# Designing a nanobody against a sulphite reductase D domain protein

The target is a dissimilatory sulphite reductase D domain-containing protein from Desulfobacterales.

Target sequence: MNEIQNKILSVMNDSSLKGKKRLSPIDLGKKLDLAQRELRYEVKSLINQQKLAYWHSGSGTYLMLIKDYNSLNKIEESNG

Starting nanobody, numbered sequentially along the chain: QVQLVESGGGLVQAGASLRLSCAASGSFTDGWMDAMGWYRQAPGKQRELVAAIFVDGYFTNYADSVKGRFTISRDRAKNMVYLQMNSLKPEDTAVYYCNFTDVDDDETTRSWGQGTQVTVSS

In silico complex, binder last:
């Protein structure tokens, strides 16, 4: 992973530890002082590396750590 | 720019299944977090997300109330999105809307269909 990708994962992990597991790409770009085009390129790489996931809600579209995304999906199986 | 047409709604008994379809057409922007999904709105309630599917990562997510019963899928070649609804309950009664959400640089764009009614009788 390159330096920008490490910074992205660091921000995502810090946010997740504080209880905010979903970040918008706009908020993430502001935190990293990155233009959305630069962020897009690096995030797509991290998606392909299975480090990040996408999440859609009524309020918008978000990024998550893949471990947080997987945790939400696993809870569903026991209640089926 | 994106046009969405829903179909497949109707009146069914509790426990039955329905399959909703959404045909997408028009001019698509090359976004990076494009999602298609289904929302529903019952009388007197806010529109809520039911299910979403992403193009790039094939990620899906569902409302808790439909997990295990509903399945979203996509046919990229036909620009179609489907919602398979199994084990329907009266509380699933709502107008179901197809949605396309495109995140491009500094903007989020949403497109909506006109909706299809689903009514589940006990």
């Amino acid at each position: 992973m390159n330096e920008i990708q490490n910074k992205i994962l660091s921000v995502m992990n810090d946010s997740s530890l504080k209880g905010k597991k979903r970040l918008s790409p706009i908020d993430l770009g502001k935190k990293l002082d990155l233009a959305q085009r630069e962020l897009r390129y690096e995030v797509k790489s991290l998606i392909n590396q299975q480090k990040l996931a996408y999440w859609h809600s009524g309020s918008g579209t978000y990024l998550m750590l893949i471990k947080d995304y997987n945790s939400l999906n696993k809870i569903e199986e026991s209640n089926g | 720019q994106v046009q969405l047409v829903e179909s497949g709604g109707g009146l069914v008994q509790a426990g039955a299944s329905l399959r909703l379809s959404c045909a997408a057409s028009g001019s698509f922007t090359d976004g990076w977090m494009d999602a298609m999904g289904w929302y529903r709105q019952a009388p007197g309630k806010q529109r809520e997300l039911v299910a979403a599917i992403f193009v790039d990562g094939y990620f899906t997510n569902y409302a808790d109330s439909v997990k295990g019963r509903f399945t979203i899928s996509r046919d990229r070649a036909k620009n179609m999105v489907y919602l398979q609804m199994n084990s329907l309950k009266p509380e699933d009664t709502a107008v179901y809307y197809c949605n396309f959400t495109d995140v491009d640089d500094d903007e989020t764009t949403r497109s909506w269909g006109q909706g299809t009614q689903v009514t589940v009788s006990s």

All structures and effects on binding described here are computed predictions, not measurements.

## The aromatic contacts of CDR1 and CDR2

Q: How does the nanobody respond to Trp32Gly/Ala35Pro/Phe59Asp?

A: This variant scores below the parent sequence, meaning the best design so far, and has no reliable predicted pose. In the parent, CDR1's Trp32 lies against target Pro25, Leu39, Arg40 and Val43, Ala35 meets target His56, and CDR2's Phe59 covers target Ile47, Ala53, Tyr54, Ile66 and Tyr69. Glycine removes a large ring, proline constrains the backbone, and aspartate brings charge to a greasy patch. Any of these could be responsible.

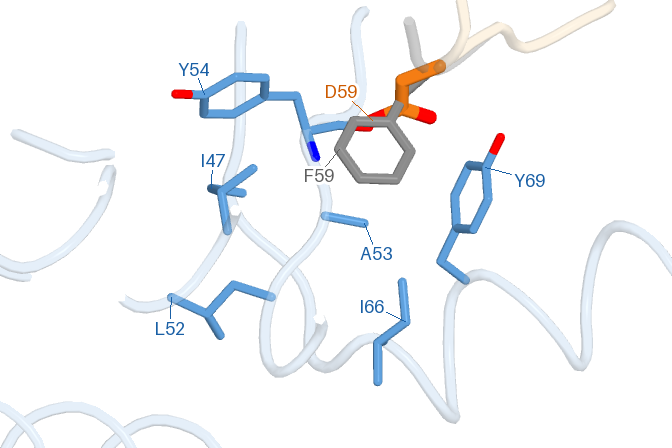
Phe59Asp, laid onto the parent's pose near target Ile47, Tyr54 and Tyr69, with the old side chain gray, the new one orange and target residues blue. In every panel, a dashed line is a polar contact in that particular model; a bond that most other predictions lack is treated as absent in the text.

Q: What happens with Phe54Asp/Phe59Tyr/Asp106His?

A: It also scores below the parent, and the model cannot place it confidently. The binder's Phe54 normally rests against target Tyr54, Trp55, His56 and Thr61, a ring-rich surface that probably suits aspartate poorly. Tyrosine at 59 only adds a hydroxyl, and CDR3's Asp106 merely grazed target Ile26 and Gln36, but neither mutation can be cleared.

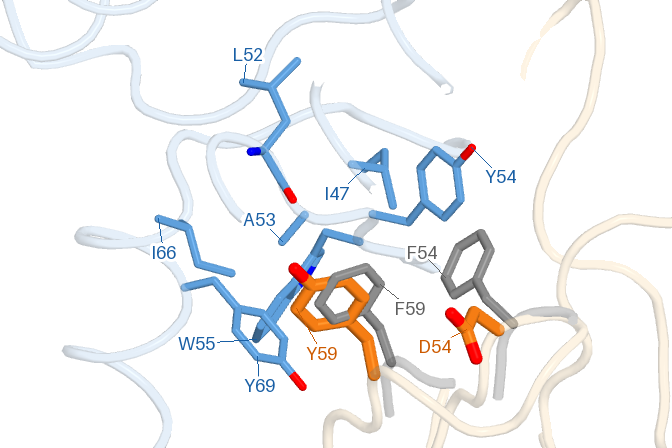
Phe59Tyr and Phe54Asp, laid onto the parent's pose near target Ile47, Tyr54, Trp55 and Tyr69.

Q: Where does Trp32Ile/Ala35Leu/Ala52Thr land?

A: Below the parent sequence, with its placement uncertain. Isoleucine is hydrophobic but cannot span as much surface as the binder's Trp32. Ala35 and CDR2's Ala52 both touch target His56, so enlarging them together may crowd that ring.

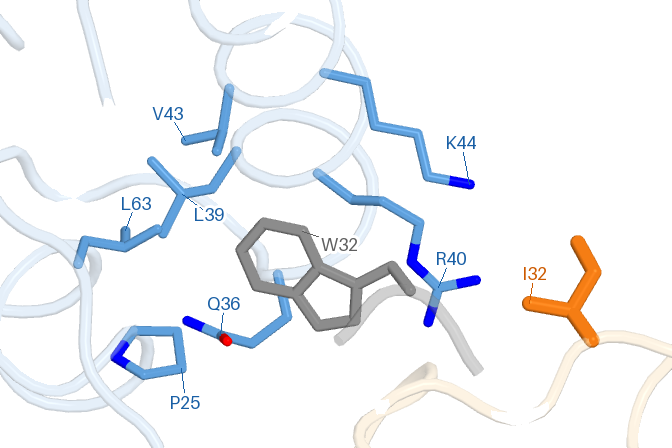
Trp32Ile, laid onto the parent's pose near target Pro25, Leu39, Arg40 and Val43.

Q: What about Trp32Gln/Asn61Ile/Thr101Asn?

A: The variant scores below the parent, and no dependable complex emerges. Glutamine puts a polar group in place of the binder's tryptophan ring. CDR2's Asn61 had leaned on target Trp55 and hydrogen-bonded to the backbone of target His56, a bond that an isoleucine side chain cannot make. CDR3's Thr101 also touched that histidine, so three contact positions change at once.

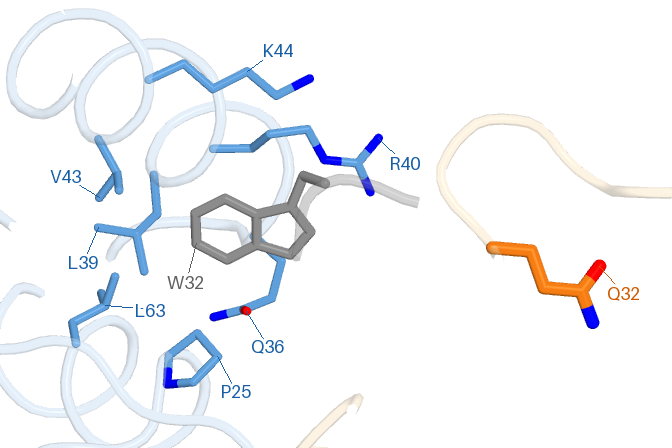
Trp32Gln, laid onto the parent's pose near target Pro25, Leu39, Arg40 and Val43.

Q: How does Trp32His/Val103Arg/Asp106Asn compare?

A: It scores below the parent and lacks a trustworthy pose. Histidine offers a smaller, more polar ring at binder position 32. CDR3's Val103 brushed target Pro25, Arg40 and Thr61, so an arginine there could be repelled by Arg40, while Asp106 was peripheral. Every replacement of Trp32 has scored lower, which suggests that its broad ring matters, although it never changed alone.

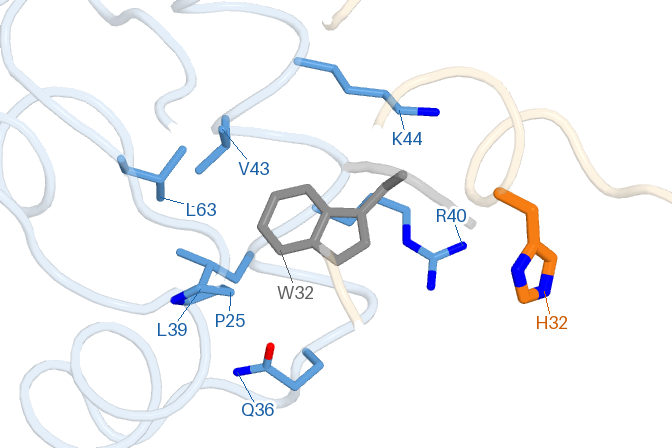
Trp32His, laid onto the parent's pose near target Pro25, Leu39, Arg40 and Val43.

## CDR3 and the strand-facing side of CDR2

Q: What does Val103Leu do by itself?

A: The single mutation scores below the parent sequence, leaving the binding pose unresolved. The binder's valine made only glancing contact with the target, and leucine adds just one carbon. Those light contacts do not explain the drop, though a change in CDR3's shape might.

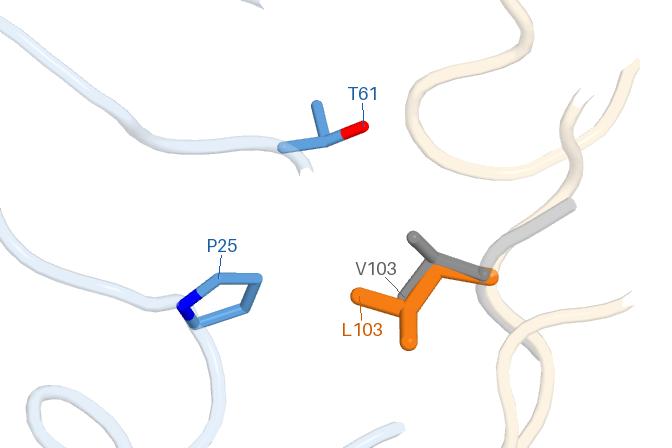
Val103Leu beside target Pro25 and Thr61.

Q: How does Phe54Arg/Asn61Leu/Val103Ile fare?

A: This variant scores below the parent, again without a credible pose. Arginine replaces the binder's flat, nonpolar Phe54 with a flexible, charged chain, and leucine removes the amide of Asn61. Both changes plausibly disturb the fit along the target strand around Trp55 and His56, and the isoleucine in CDR3 may contribute too.

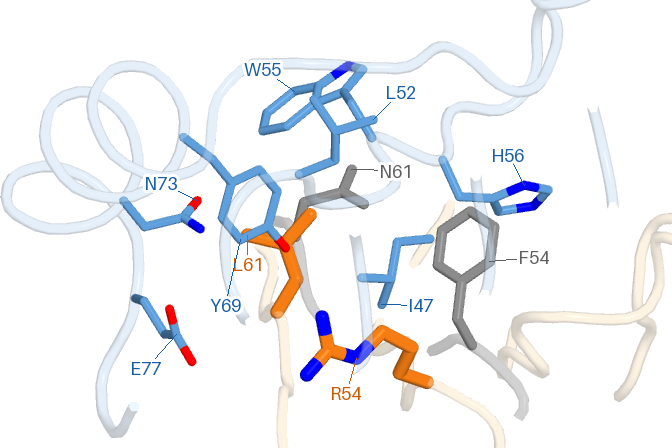
Phe54Arg and Asn61Leu near target Trp55, His56 and Tyr69.

Q: What is the effect of Asp105His in CDR3?

A: It scores about level with the parent, which is retained. The binder's aspartate only skimmed target Gln36 and Arg37, and histidine finds no lasting partner. Nearby, the binder's Val103 settles against target Pro25, with no evident benefit.

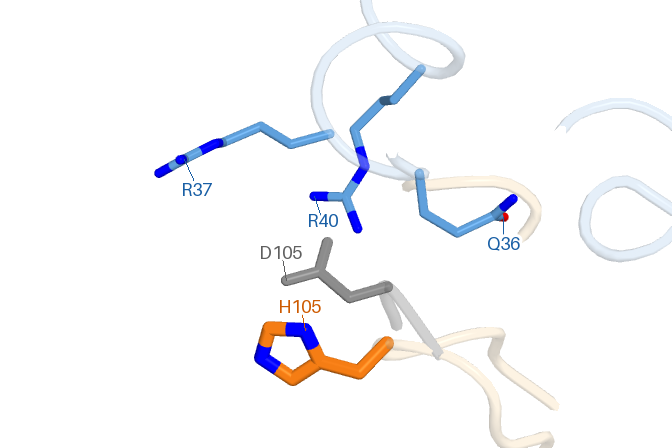
Asp105His near target Gln36, Arg37 and Arg40.

Q: And Asp105Ser?

A: The score is again roughly unchanged, and the starting sequence remains the parent. Serine keeps only a faint contact with target Gln36. Two different replacements make little difference, so the binder's negative charge at 105 seems dispensable here.

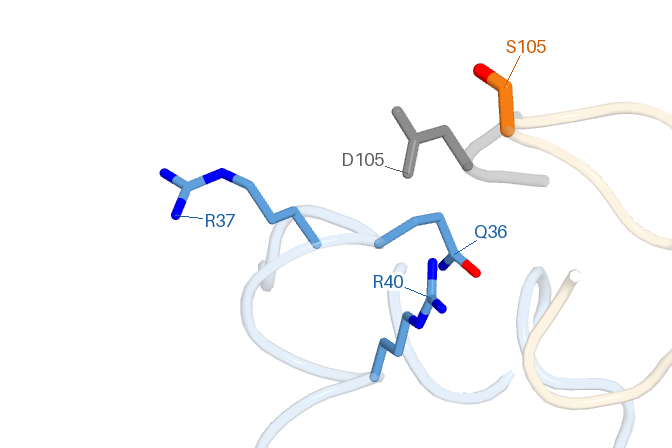
Asp105Ser near target Gln36, Arg37 and Arg40.

Q: What comes of Phe54Tyr/Asp56Glu/Asn61His?

A: The combination scores below the parent and cannot be positioned with confidence. Each CDR2 mutation is fairly conservative, but each enlarges a residue in contact with the target strand, including the binder's Asp56 against target Tyr54. This surface may have little room to spare, although the three effects cannot be separated.

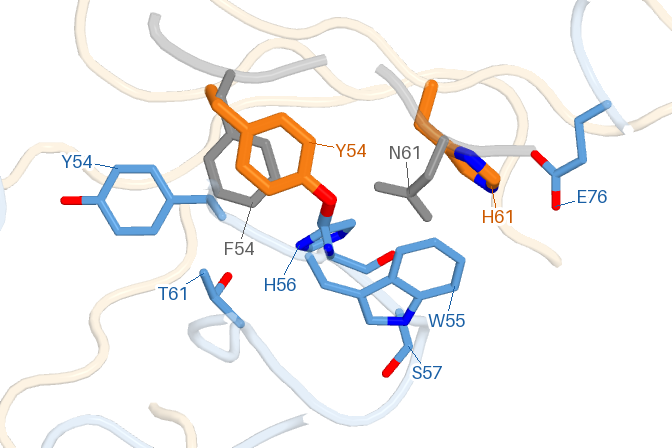
The binder's Phe54Tyr and Asn61His near target Tyr54, Trp55, His56 and Ser57.

## Around target His56 and the interface rim

Q: How does Ala35Val/Tyr58Leu/Asp104Arg perform?

A: It scores above the parent sequence and takes its place. The binder's Val35 keeps alanine's contact with target His56 and may fill that space more snugly. In CDR2, Leu58 lightly touches target Ile47 and Tyr69, where tyrosine had no regular contact. Arg104 in CDR3 gives up a salt bridge to target Arg40 and gains no stable partner. That bridge is therefore not essential, but no single mutation can take the credit.

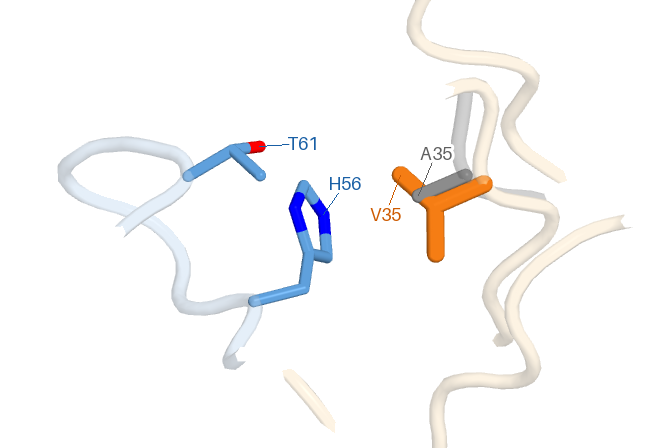
Ala35Val beside target His56 and Thr61.

Q: What does Thr109Tyr do in CDR3?

A: This variant scores above the parent and is carried forward. Neither threonine nor tyrosine makes consistent contact with the target. Elsewhere, the binder's Asp56 gains a salt bridge to target Lys44, so the effect is probably indirect, perhaps through loop shape or a shift in how the nanobody sits.

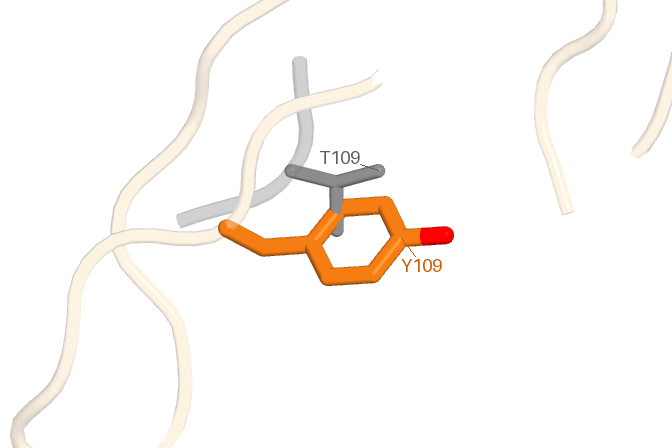
Thr109Tyr, with no target residue close enough to be drawn.

Q: What happens when Asp56Glu is made alone?

A: The score falls far below the parent's, and the predicted pose becomes unreliable. Glutamate keeps the charge with which the binder's Asp56 paired with target Lys44, but holds it one carbon farther out. The extra length may suit either the interface or CDR2's own conformation poorly.

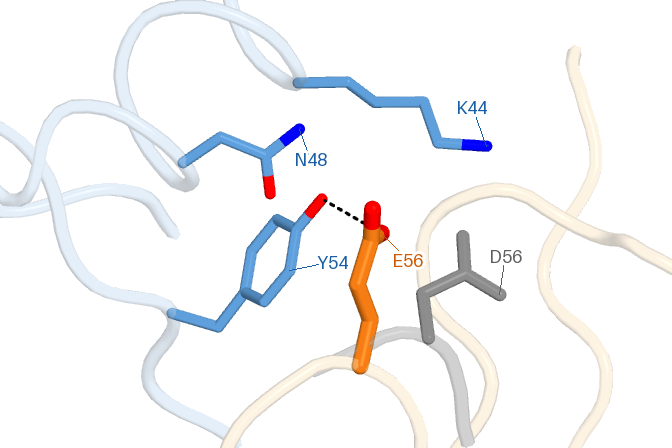
Asp56Glu near target Lys44, Asn48 and Tyr54.

Q: How does Val103Leu behave in the current parent?

A: It scores far below that sequence. The binder's leucine rests against target Pro25, just as valine does, while the bridge from binder Asp56 to target Lys44 disappears. The local contacts offer no clear explanation, and the lost bridge may simply be a sign of a wider shift.

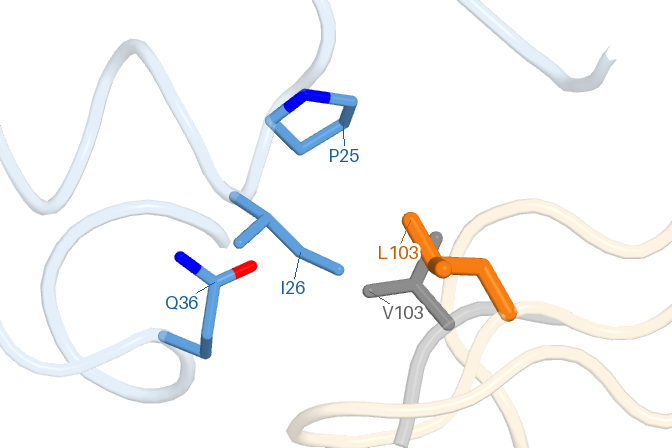
Val103Leu near target Pro25, Ile26 and Gln36.

Q: What follows from Asp30Ser/Leu58Ile/Arg110Tyr?

A: This variant scores far below the parent. In CDR1, Ser30 loses aspartate's slight contact with target Arg40, while Ile58 just reaches target Tyr69. CDR3's Arg110 had hydrogen-bonded to the backbone of target Gly58, but tyrosine does not, and the binder's framework Tyr39 also stops resting against that glycine.

There are gains as well: binder Trp32 forms a backbone hydrogen bond to target Tyr54, and binder Asp105 meets target Gln36 and pairs with Arg40. A looser hold on the target's Gly58 loop may outweigh them, though the mutations are not separated.

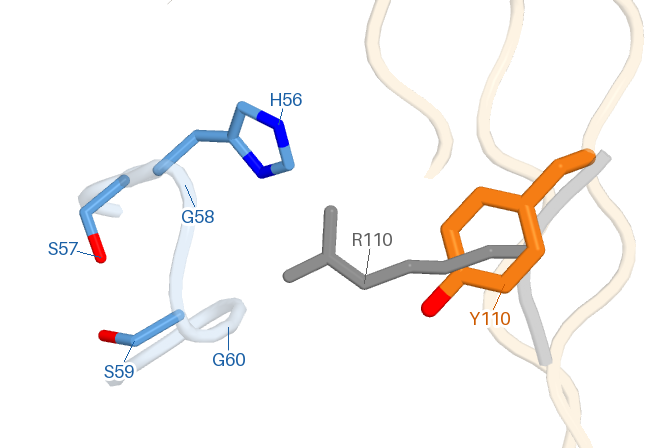
Arg110Tyr beside the target segment from His56 to Gly60.

## Hydrophobic and charged positions across the CDRs

Q: How does Val55Leu/Asp102Val/Val103Leu compare with the parent sequence?

A: It scores above it and becomes the new parent. The binder's Leu103 now reaches target Ile26 as well as Pro25. Positions 55 in CDR2 and 102 in CDR3 have no sustained target contact before or after, yet Val103Leu alone scored far lower in the same parent. One or both companions therefore matter, perhaps by reshaping a loop.

Binder Phe59 loses touch with target Ile66, and binder Asp56 loses its bridge to target Lys44. Losing that bridge evidently need not lower the score.

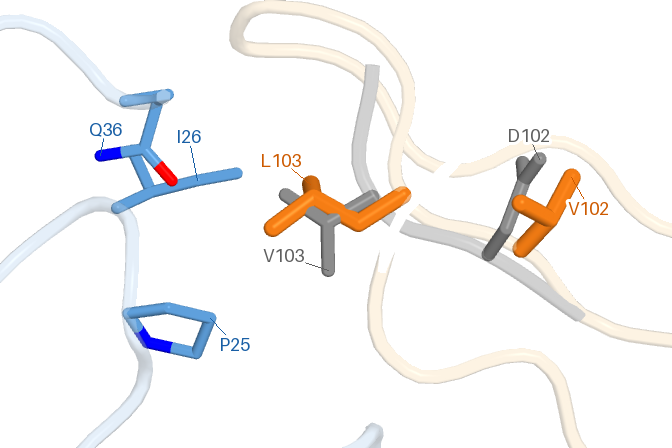
Val103Leu and Asp102Val near target Pro25, Ile26 and Gln36.

Q: What is the result of Phe59Val?

A: It scores far below the parent, with no convincing pose. The binder's phenylalanine spread across target Ile47, Ala53, Tyr54 and Tyr69. Valine is also nonpolar but much shorter, so this single mutation suggests that the patch needs the ring's size and shape as well as its hydrophobicity.

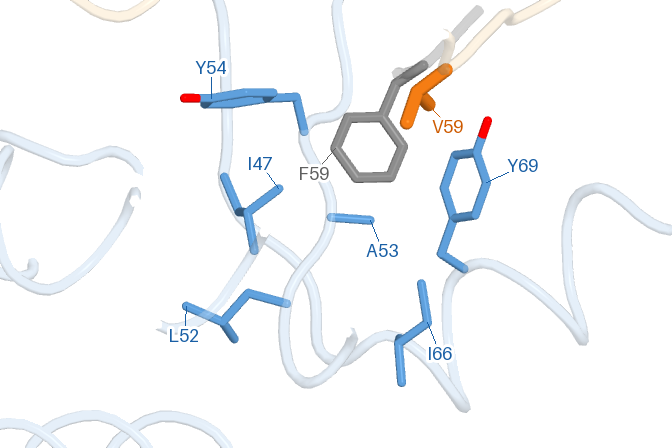
Phe59Val near target Ile47, Ala53, Tyr54 and Tyr69.

Q: What does Val35Ala/Asp56Asn/Asp105Arg do?

A: Its score is far below the parent's, and its placement is uncertain. Alanine shrinks the binder side chain against target His56. Asp56 and Asp105 only brushed target Tyr54 and Gln36, respectively, but replacing both makes the binder more positive near a surface carrying Arg40 and Lys44. Looser packing, charge repulsion or both could be involved.

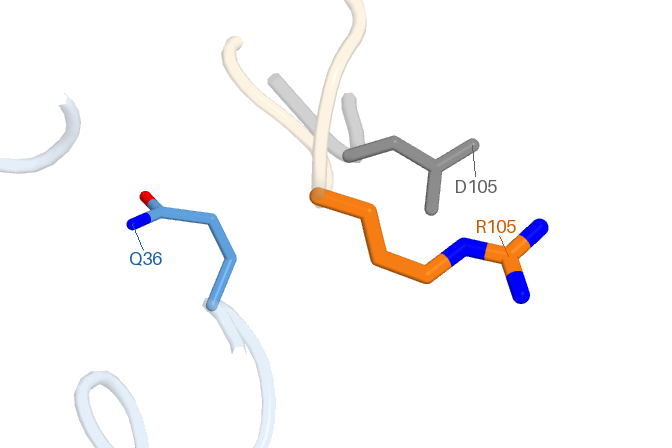
Asp105Arg, laid onto the parent's pose near target Gln36.

## The complete interface

The best design carries Ala35Val/Val55Leu/Tyr58Leu/Asp102Val/Val103Leu/Asp104Arg/Thr109Tyr. It scores far above the starting nanobody, and its predicted interface is moderately confident.

Final sequence: QVQLVESGGGLVQAGASLRLSCAASGSFTDGWMDVMGWYRQAPGKQRELVAAIFLDGLFTNYADSVKGRFTISRDRAKNMVYLQMNSLKPEDTAVYYCNFTVLRDDETYRSWGQGTQVTVSS

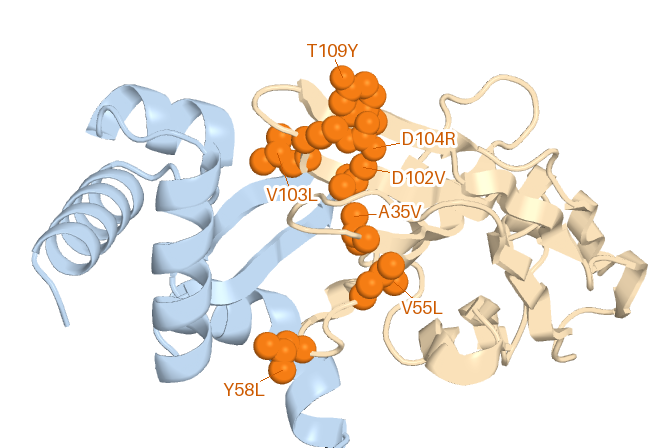
The whole final complex, with the target pale blue, the binder pale orange and side chains that differ from the start shown as orange spheres.

## What this target wants from a binder

The predictions favor large nonpolar side chains on the target's hydrophobic patches. Binder Trp32 covers the helical surface at target Pro25, Leu39, Arg40 and Val43, while binder Phe54 lies along target Tyr54 to His56. Binder Phe59, the only one of the three tested alone, spans target Ile47, Ala53, Tyr54 and Tyr69. Binder Met33, never varied, adds packing against target Pro25, Tyr54 and Thr61 to Leu63.

Around target His56, the favored design places compact side chains: Val35, Ala52 and Thr101. Polar groups address the target's backbone there, with binder Asn61 bonding to His56, Tyr39 to Ser57 and Arg110 to Gly58. Binder Asp30 supplies a salt bridge to target Arg40, though other salt bridges proved dispensable.

The predictions argue against shrinking the three aromatic residues or making them more polar, lengthening binder Asp56 to glutamate and, less certainly, replacing Asn61 or Arg110. Position 105 tolerated histidine and serine in the starting design. Residues without target contacts still deserve attention: Tyr109 helps from outside the interface, and leucine at 103, against target Pro25 and Ile26, is favored only in the variant that also carries Leu55 and Val102.